The binder covers a mixed surface on the ribosomal silencing factor RsfS from Clostridia. Strands and neighboring helices present aromatic and aliphatic side chains, bordered by charged residues and a largely nonpolar loop.

Target sequence: MDMKQFDDAVMAVAKKLDEKKARDIVLLDVSKATILAETFIICSGTSPNQVRMLADETERTMAEQGIFKKRLEGYREGRWVVVDFGDVLVHIFHREEREFYDIERLWKNEGNYLNYIGEQPAEN

The starting design is a 65-residue minibinder, with two helices joined by a loop.

Starting sequence: NREKREMLAALKELLKILQEDLAMMREYKAKGEYGESSKVGIEFIEREIAEAKAEIAKLEKELAQ

All structures and binding effects here are model predictions, and experiments might show something different. Each trial makes swaps in the template, the best binder so far. The first template is the starting design, which has no reliable placement on the target.

## Trial 1: Positions 28 and 36

Tyr28Met in helix 1 and Glu36Gly in helix 2 are together disfavored by the calculation. Neither this variant nor the template docks convincingly, so contacts cannot explain the result, though glycine may loosen helix 2.

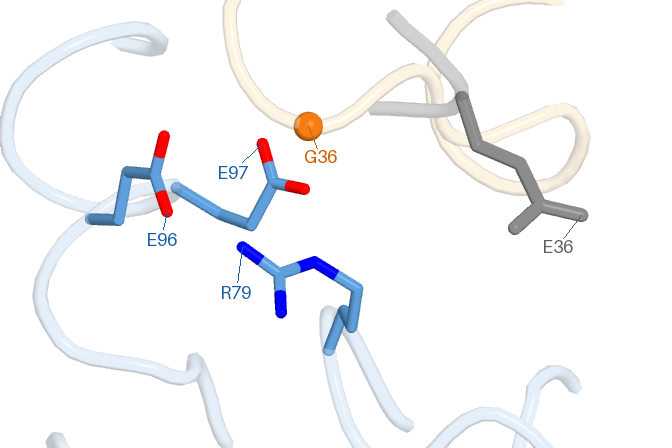
Glu36Gly near target Arg79, Glu96 and Glu97, with the old binder laid onto the new pose, the old side chain gray, the new one orange and target residues blue. These views use one predicted model apiece and draw its polar contacts as dashes; the text goes by what most predictions agree on, which may be fewer bonds.

## Trial 2: Positions 13 and 38

The calculation disfavors Glu13Lys in helix 1 paired with Ser38Asp in helix 2. One swap reverses a charge and the other adds one, but the binder's placement stays uncertain and neither can be singled out.

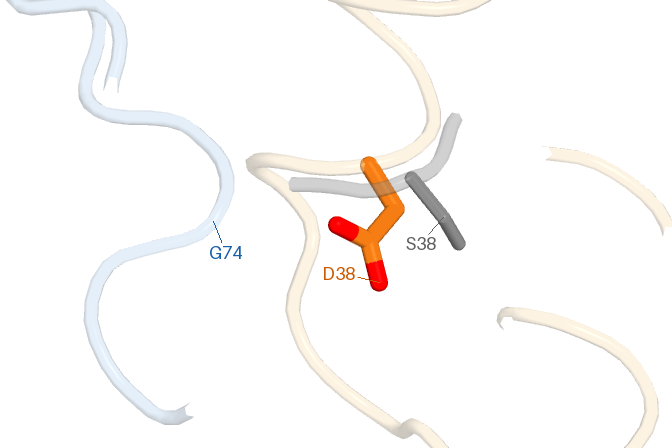
Ser38Asp near target Gly74, with the old binder overlaid on the new pose.

## Trial 3: Positions 17 and 48

Ile17Lys in helix 1 with Glu48Pro in helix 2 is disfavored. There is no dependable pose to interpret, although a mid-helix proline removes a backbone hydrogen bond and could distort the binder.

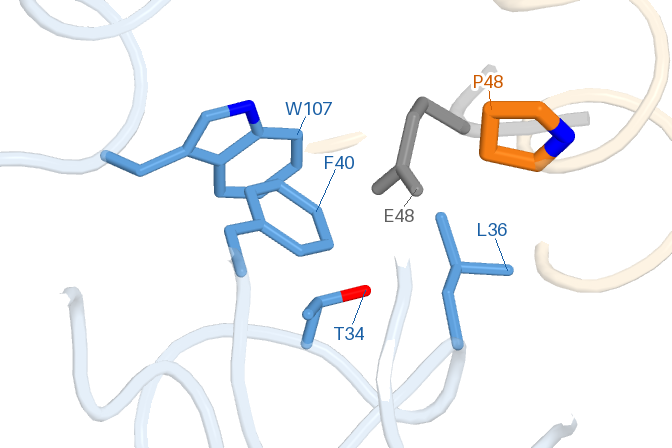
Glu48Pro beside target Thr34, Leu36, Phe40 and Trp107.

## Trial 4: Positions 24 and 37

Met24Val and Ser37Met make a variant that the calculation disfavors. Helix 1 receives a residue less suited to helices, and helix 2 trades a hydroxyl for a long nonpolar chain. With the docking unresolved, the cause stays open.

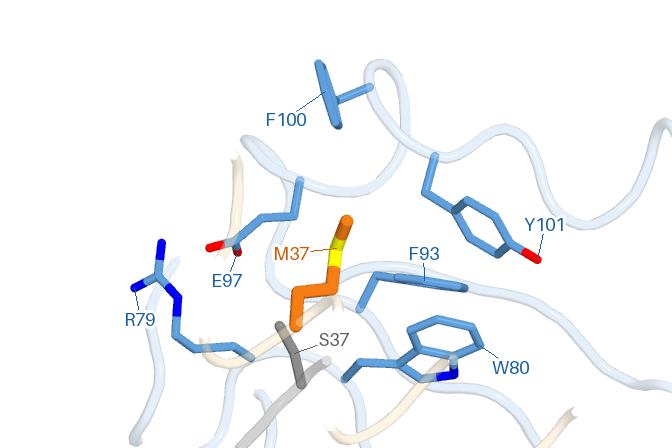
Ser37Met among target Trp80, Phe93, Phe100 and Tyr101.

## Trial 5: Position 37

On its own, Ser37Lys is disfavored. A long, positively charged side chain apparently serves this helix 2 position less well than serine, but no trustworthy contacts show why.

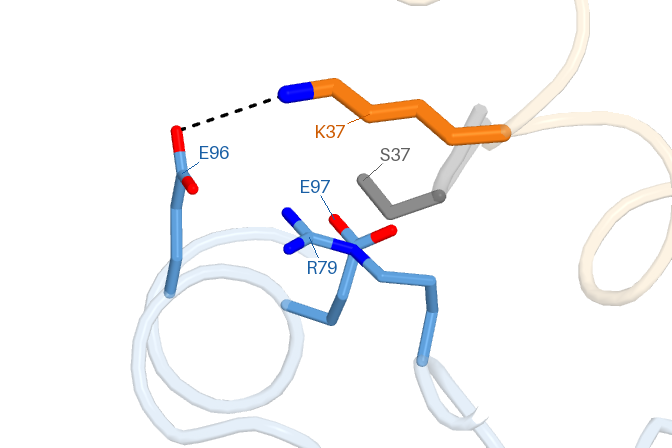
Ser37Lys near target Arg79, Glu96 and Glu97, with the old binder superimposed on the new pose.

## Trial 6: Positions 34 and 37

Combining Tyr34Ala in the loop with Ser37Glu in helix 2 is disfavored by the calculation. The binder loses an aromatic ring, gains a negative charge and still lacks a settled placement. Either change could be responsible.

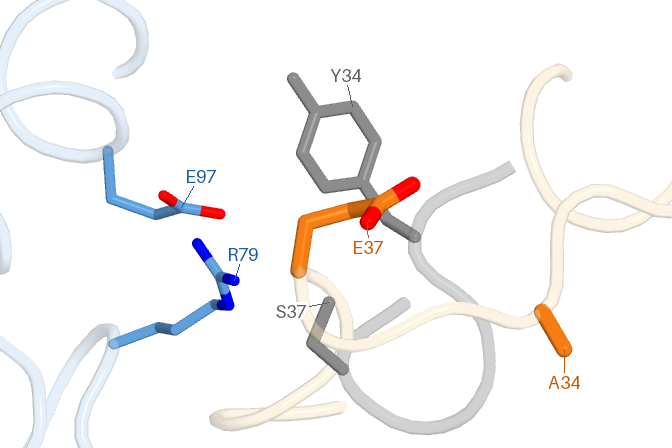
Ser37Glu and Tyr34Ala near target Arg79 and Glu97, with the old binder laid onto the new pose.

## Trial 7: Positions 37 and 48

Two helix 2 swaps, Ser37Met and Glu48Ser, are disfavored as a pair, and the pose remains uncertain. Methionine at 37 has now fared poorly with two different partners, which casts suspicion on it without isolating its effect.

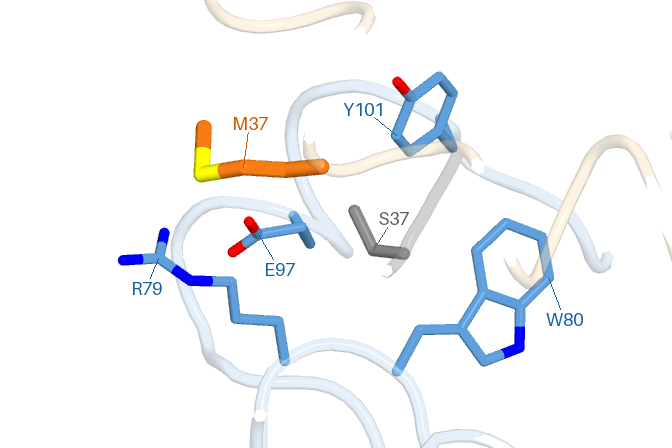
Ser37Met beside target Arg79, Trp80, Glu97 and Tyr101.

## Trial 8: Positions 34 and 40

The calculation disfavors Tyr34Phe in the loop together with Val40Met in helix 2. Removing a hydroxyl and lengthening a nonpolar side chain yields no credible interface to interpret. The starting design remains the template.

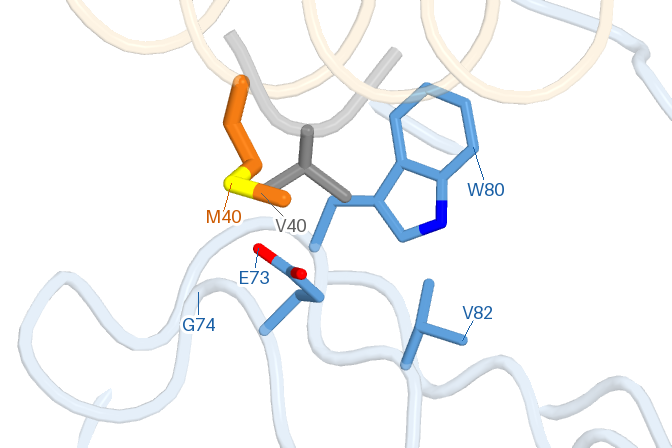
Val40Met near target Glu73, Gly74, Trp80 and Val82.

## Trial 9: Positions 43 and 51

Glu43Arg and Glu51Ser, both in helix 2, are strongly favored by the calculation. The binder now takes a well-defined pose. Its Ser51 hydrogen-bonds to target Thr34 and the backbone of Ile35, and rests against Leu36. Binder Arg43 only grazes target Glu73.

A small hydroxyl plausibly fits against this target loop where a longer, charged glutamate cannot, while arginine may relieve repulsion from target Glu73. The credit cannot be divided between the swaps, and both enter the template.

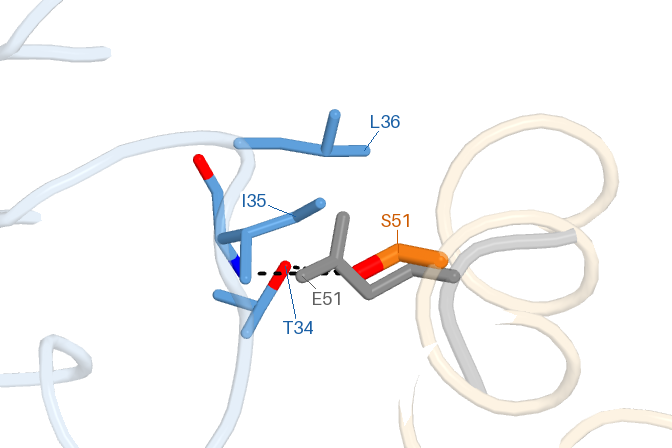
Glu51Ser beside target Thr34, Ile35 and Leu36.

## Trial 10: Position 44

Phe44Leu, in helix 2, is strongly disfavored. The template's phenylalanine nestles among target Phe40, Trp80, Leu89, His91, Ile103 and Trp107, whereas the leucine variant cannot be placed reliably. Leucine is also hydrophobic, so this pocket probably needs the size and flat face of the ring.

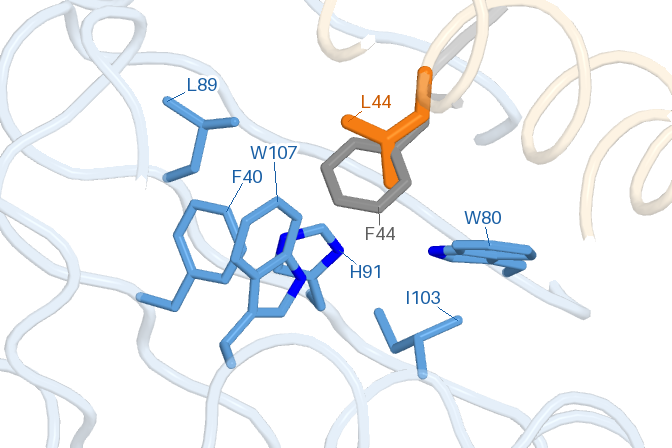
Phe44Leu among target Phe40, Trp80, Leu89, His91, Ile103 and Trp107.

## Trial 11: Positions 34 and 41

Tyr34Trp in the loop and Gly41Tyr in helix 2 are disfavored by a wide margin. In the template, Tyr34 lies against target Glu97 and Phe100, and Gly41 just brushes target Trp80. Enlarging both costs the binder its defined pose. There may be no room for a ring at 41, although the tryptophan could also contribute.

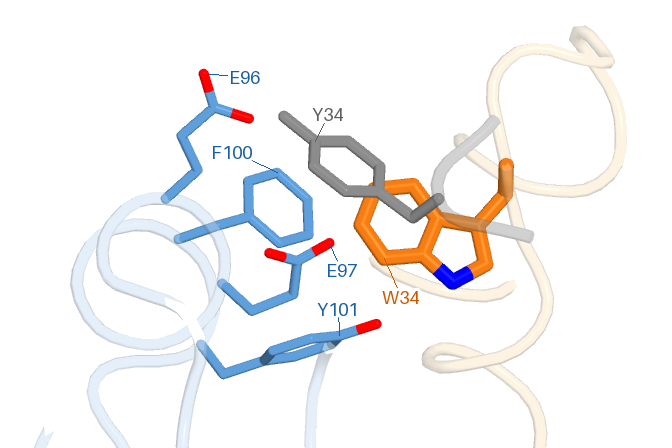
Tyr34Trp near target Glu96, Glu97, Phe100 and Tyr101.

## Trial 12: Position 34

The calculation disfavors the single loop swap Tyr34Leu. Tyrosine's contacts with target Glu97 and Phe100 disappear, and leucine forms no lasting replacement. The shorter, branched side chain seems unable to reach that target helix.

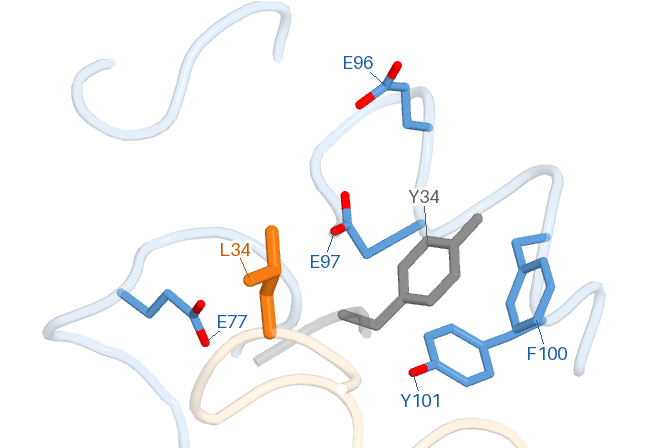
Tyr34Leu near target Glu97, Phe100 and Tyr101.

## Trial 13: Position 55

Glu55Met, in helix 2, is favored and joins the template. Glutamate touches only target Ile35, while methionine lies along Ala33, Thr34 and Ile35. A flexible, uncharged chain likely suits this mostly nonpolar loop better, enough to outweigh a lost contact between binder Tyr34 and target Glu97.

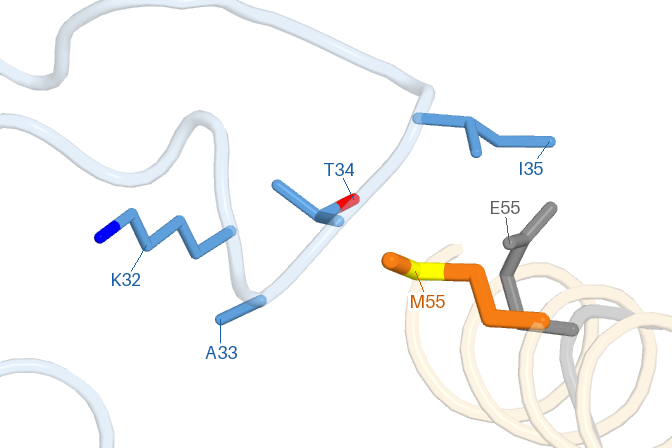
Glu55Met beside target Lys32, Ala33, Thr34 and Ile35.

## Trial 14: Positions 21 and 37

Asp21Asn in helix 1 plus Ser37Thr in helix 2 is disfavored by the calculation. Binder Asp21 forms a salt bridge with target Arg105, whereas neutral asparagine merely skims Tyr101 and Leu106. Binder Ser37 has a hydrogen bond to target Tyr101 and a backbone hydrogen bond to Glu77. Threonine makes neither, though it sits against target Trp80, Glu97 and Tyr101.

Binder Glu36 also loses its backbone hydrogen bond to target Glu77, and their negative charges come close. These polar losses plausibly explain the result, but each swap's share is unknown.

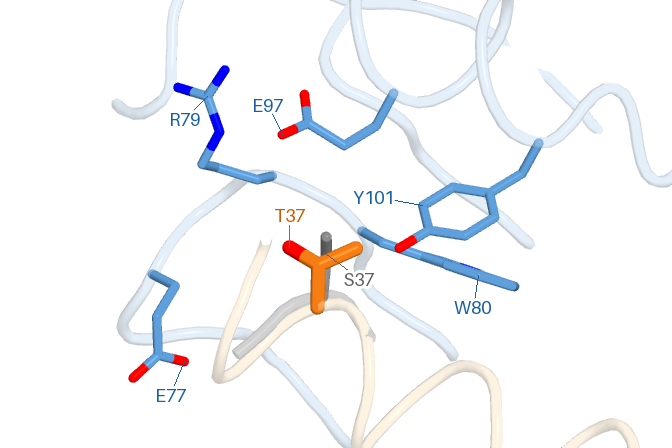
Ser37Thr among target Glu77, Trp80, Glu97 and Tyr101.

## Trial 15: Positions 7 and 17

Met7His and Ile17Asn, both in helix 1, are favored and carried forward. Where methionine leans on target Lys32, histidine hydrogen-bonds to that residue's backbone. Asparagine keeps isoleucine's contact with target Leu106.

Elsewhere, binder Leu14, Met24 and Tyr34 pick up contacts with target Ala33, Tyr101 and Glu97, respectively, while binder Ser37 loses its backbone hydrogen bond to target Glu77. The benefit may come from histidine's new bond or from this wider resettling.

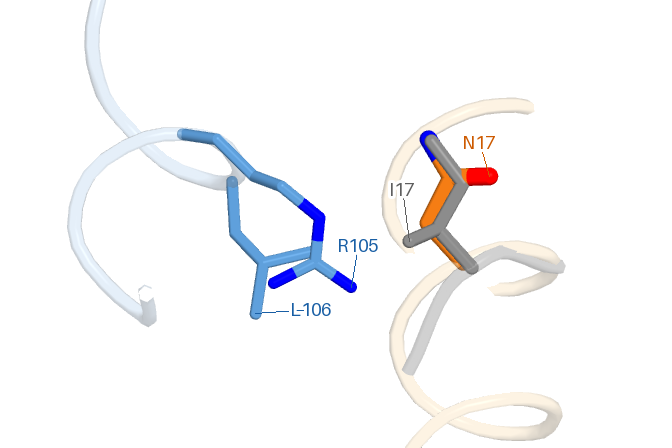
Ile17Asn near target Arg105 and Leu106.

## Trial 16: Positions 34 and 38

Tyr34Arg in the loop and Ser38Val in helix 2 form a pair that the calculation favors, and both pass into the template. Arginine preserves tyrosine's contact with target Phe100 and turns the contact with Glu97 into a salt bridge. Valine retains serine's backbone hydrogen bond to target Tyr101. Binder Ser37 regains its backbone bond to target Glu77, while binder Met24 parts from target Tyr101.

The charge pair is the most visible explanation, but arginine is not tested alone, so valine may share the credit.

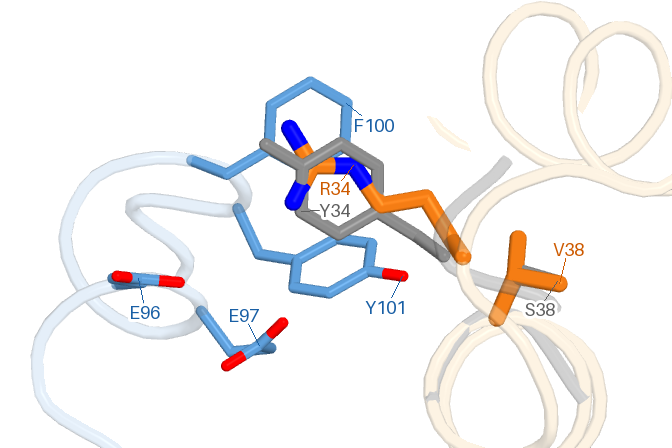
Tyr34Arg and Ser38Val near target Glu96, Glu97, Phe100 and Tyr101.

## Trial 17: Positions 14 and 47

Leu14Trp in helix 1 with Arg47Phe in helix 2 is heavily disfavored. Tryptophan meets the same target residues as leucine: Ala33, Leu106 and Trp107. Binder Arg47 forms a salt bridge with target Glu73 despite lying against the like-charged Arg71, while phenylalanine makes only glancing contact with target Leu36 and Arg71. Binder Glu48 gains packing against target Thr34, and binder Met24 loses target Phe100.

The missing salt bridge is a likely cost, and crowding by tryptophan may add to it.

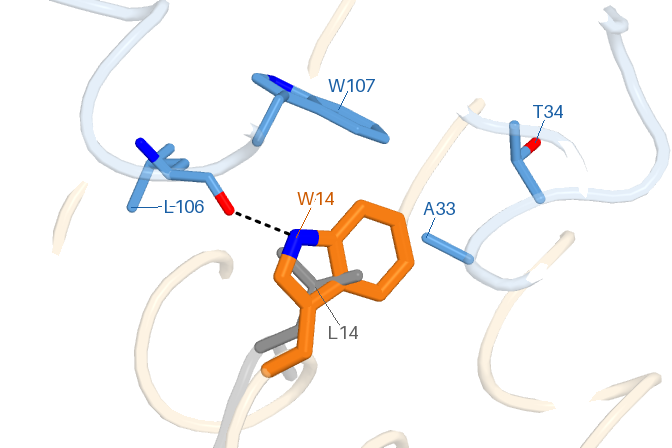
Leu14Trp beside target Ala33, Thr34, Leu106 and Trp107.

## What the target wants

The best design of the series is the variant from trial 16, which the calculation strongly favors over the start. It has a confidently predicted interface and carries Met7His, Ile17Asn, Tyr34Arg, Ser38Val, Glu43Arg, Glu51Ser and Glu55Met.

Final sequence: NREKREHLAALKELLKNLQEDLAMMREYKAKGERGESVKVGIRFIEREIASAKAMIAKLEKELAQ

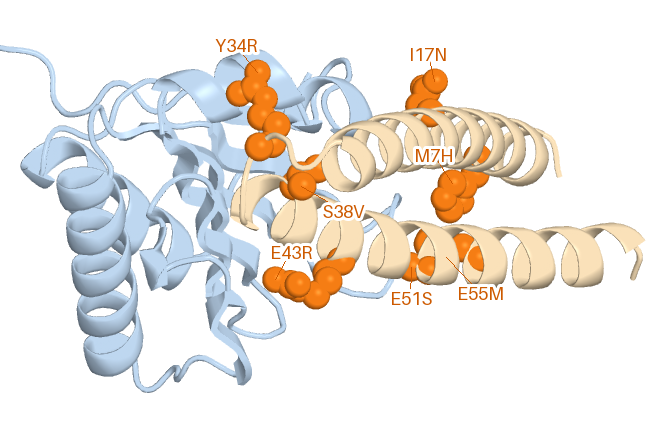
The whole final complex, with the target pale blue, the binder pale orange and side chains that differ from the start as orange spheres.

The predictions favor phenylalanine at binder position 44, filling the pocket lined by target Phe40, Trp80 and Trp107. Binder Leu11, Leu14, Met24, Met25, Tyr28 and Val40 extend the modelled packing. Along the target loop from Lys32 to Leu36, the preferred design places a flexible nonpolar chain at 55 and hydrogen-bonding groups at 7, 48 and 51, the last a small serine.

Around this core, the predictions favor complementary charges: binder Asp21 opposite target Arg105, binder Arg34 opposite target Glu97, and binder Arg43 and Arg47 opposite target Glu73. Support for these comes from paired swaps and modelled contacts. Serine is worth keeping at 37, since every variant replacing it is disfavored.

Single swaps argue against leucine at 34 or 44 and lysine at 37. With less certainty, paired swaps suggest that predicted binding also suffers from bulk at 41, proline or added glycine in helix 2, glutamate at 43 and 51, and loss of the charges at 21 and 47.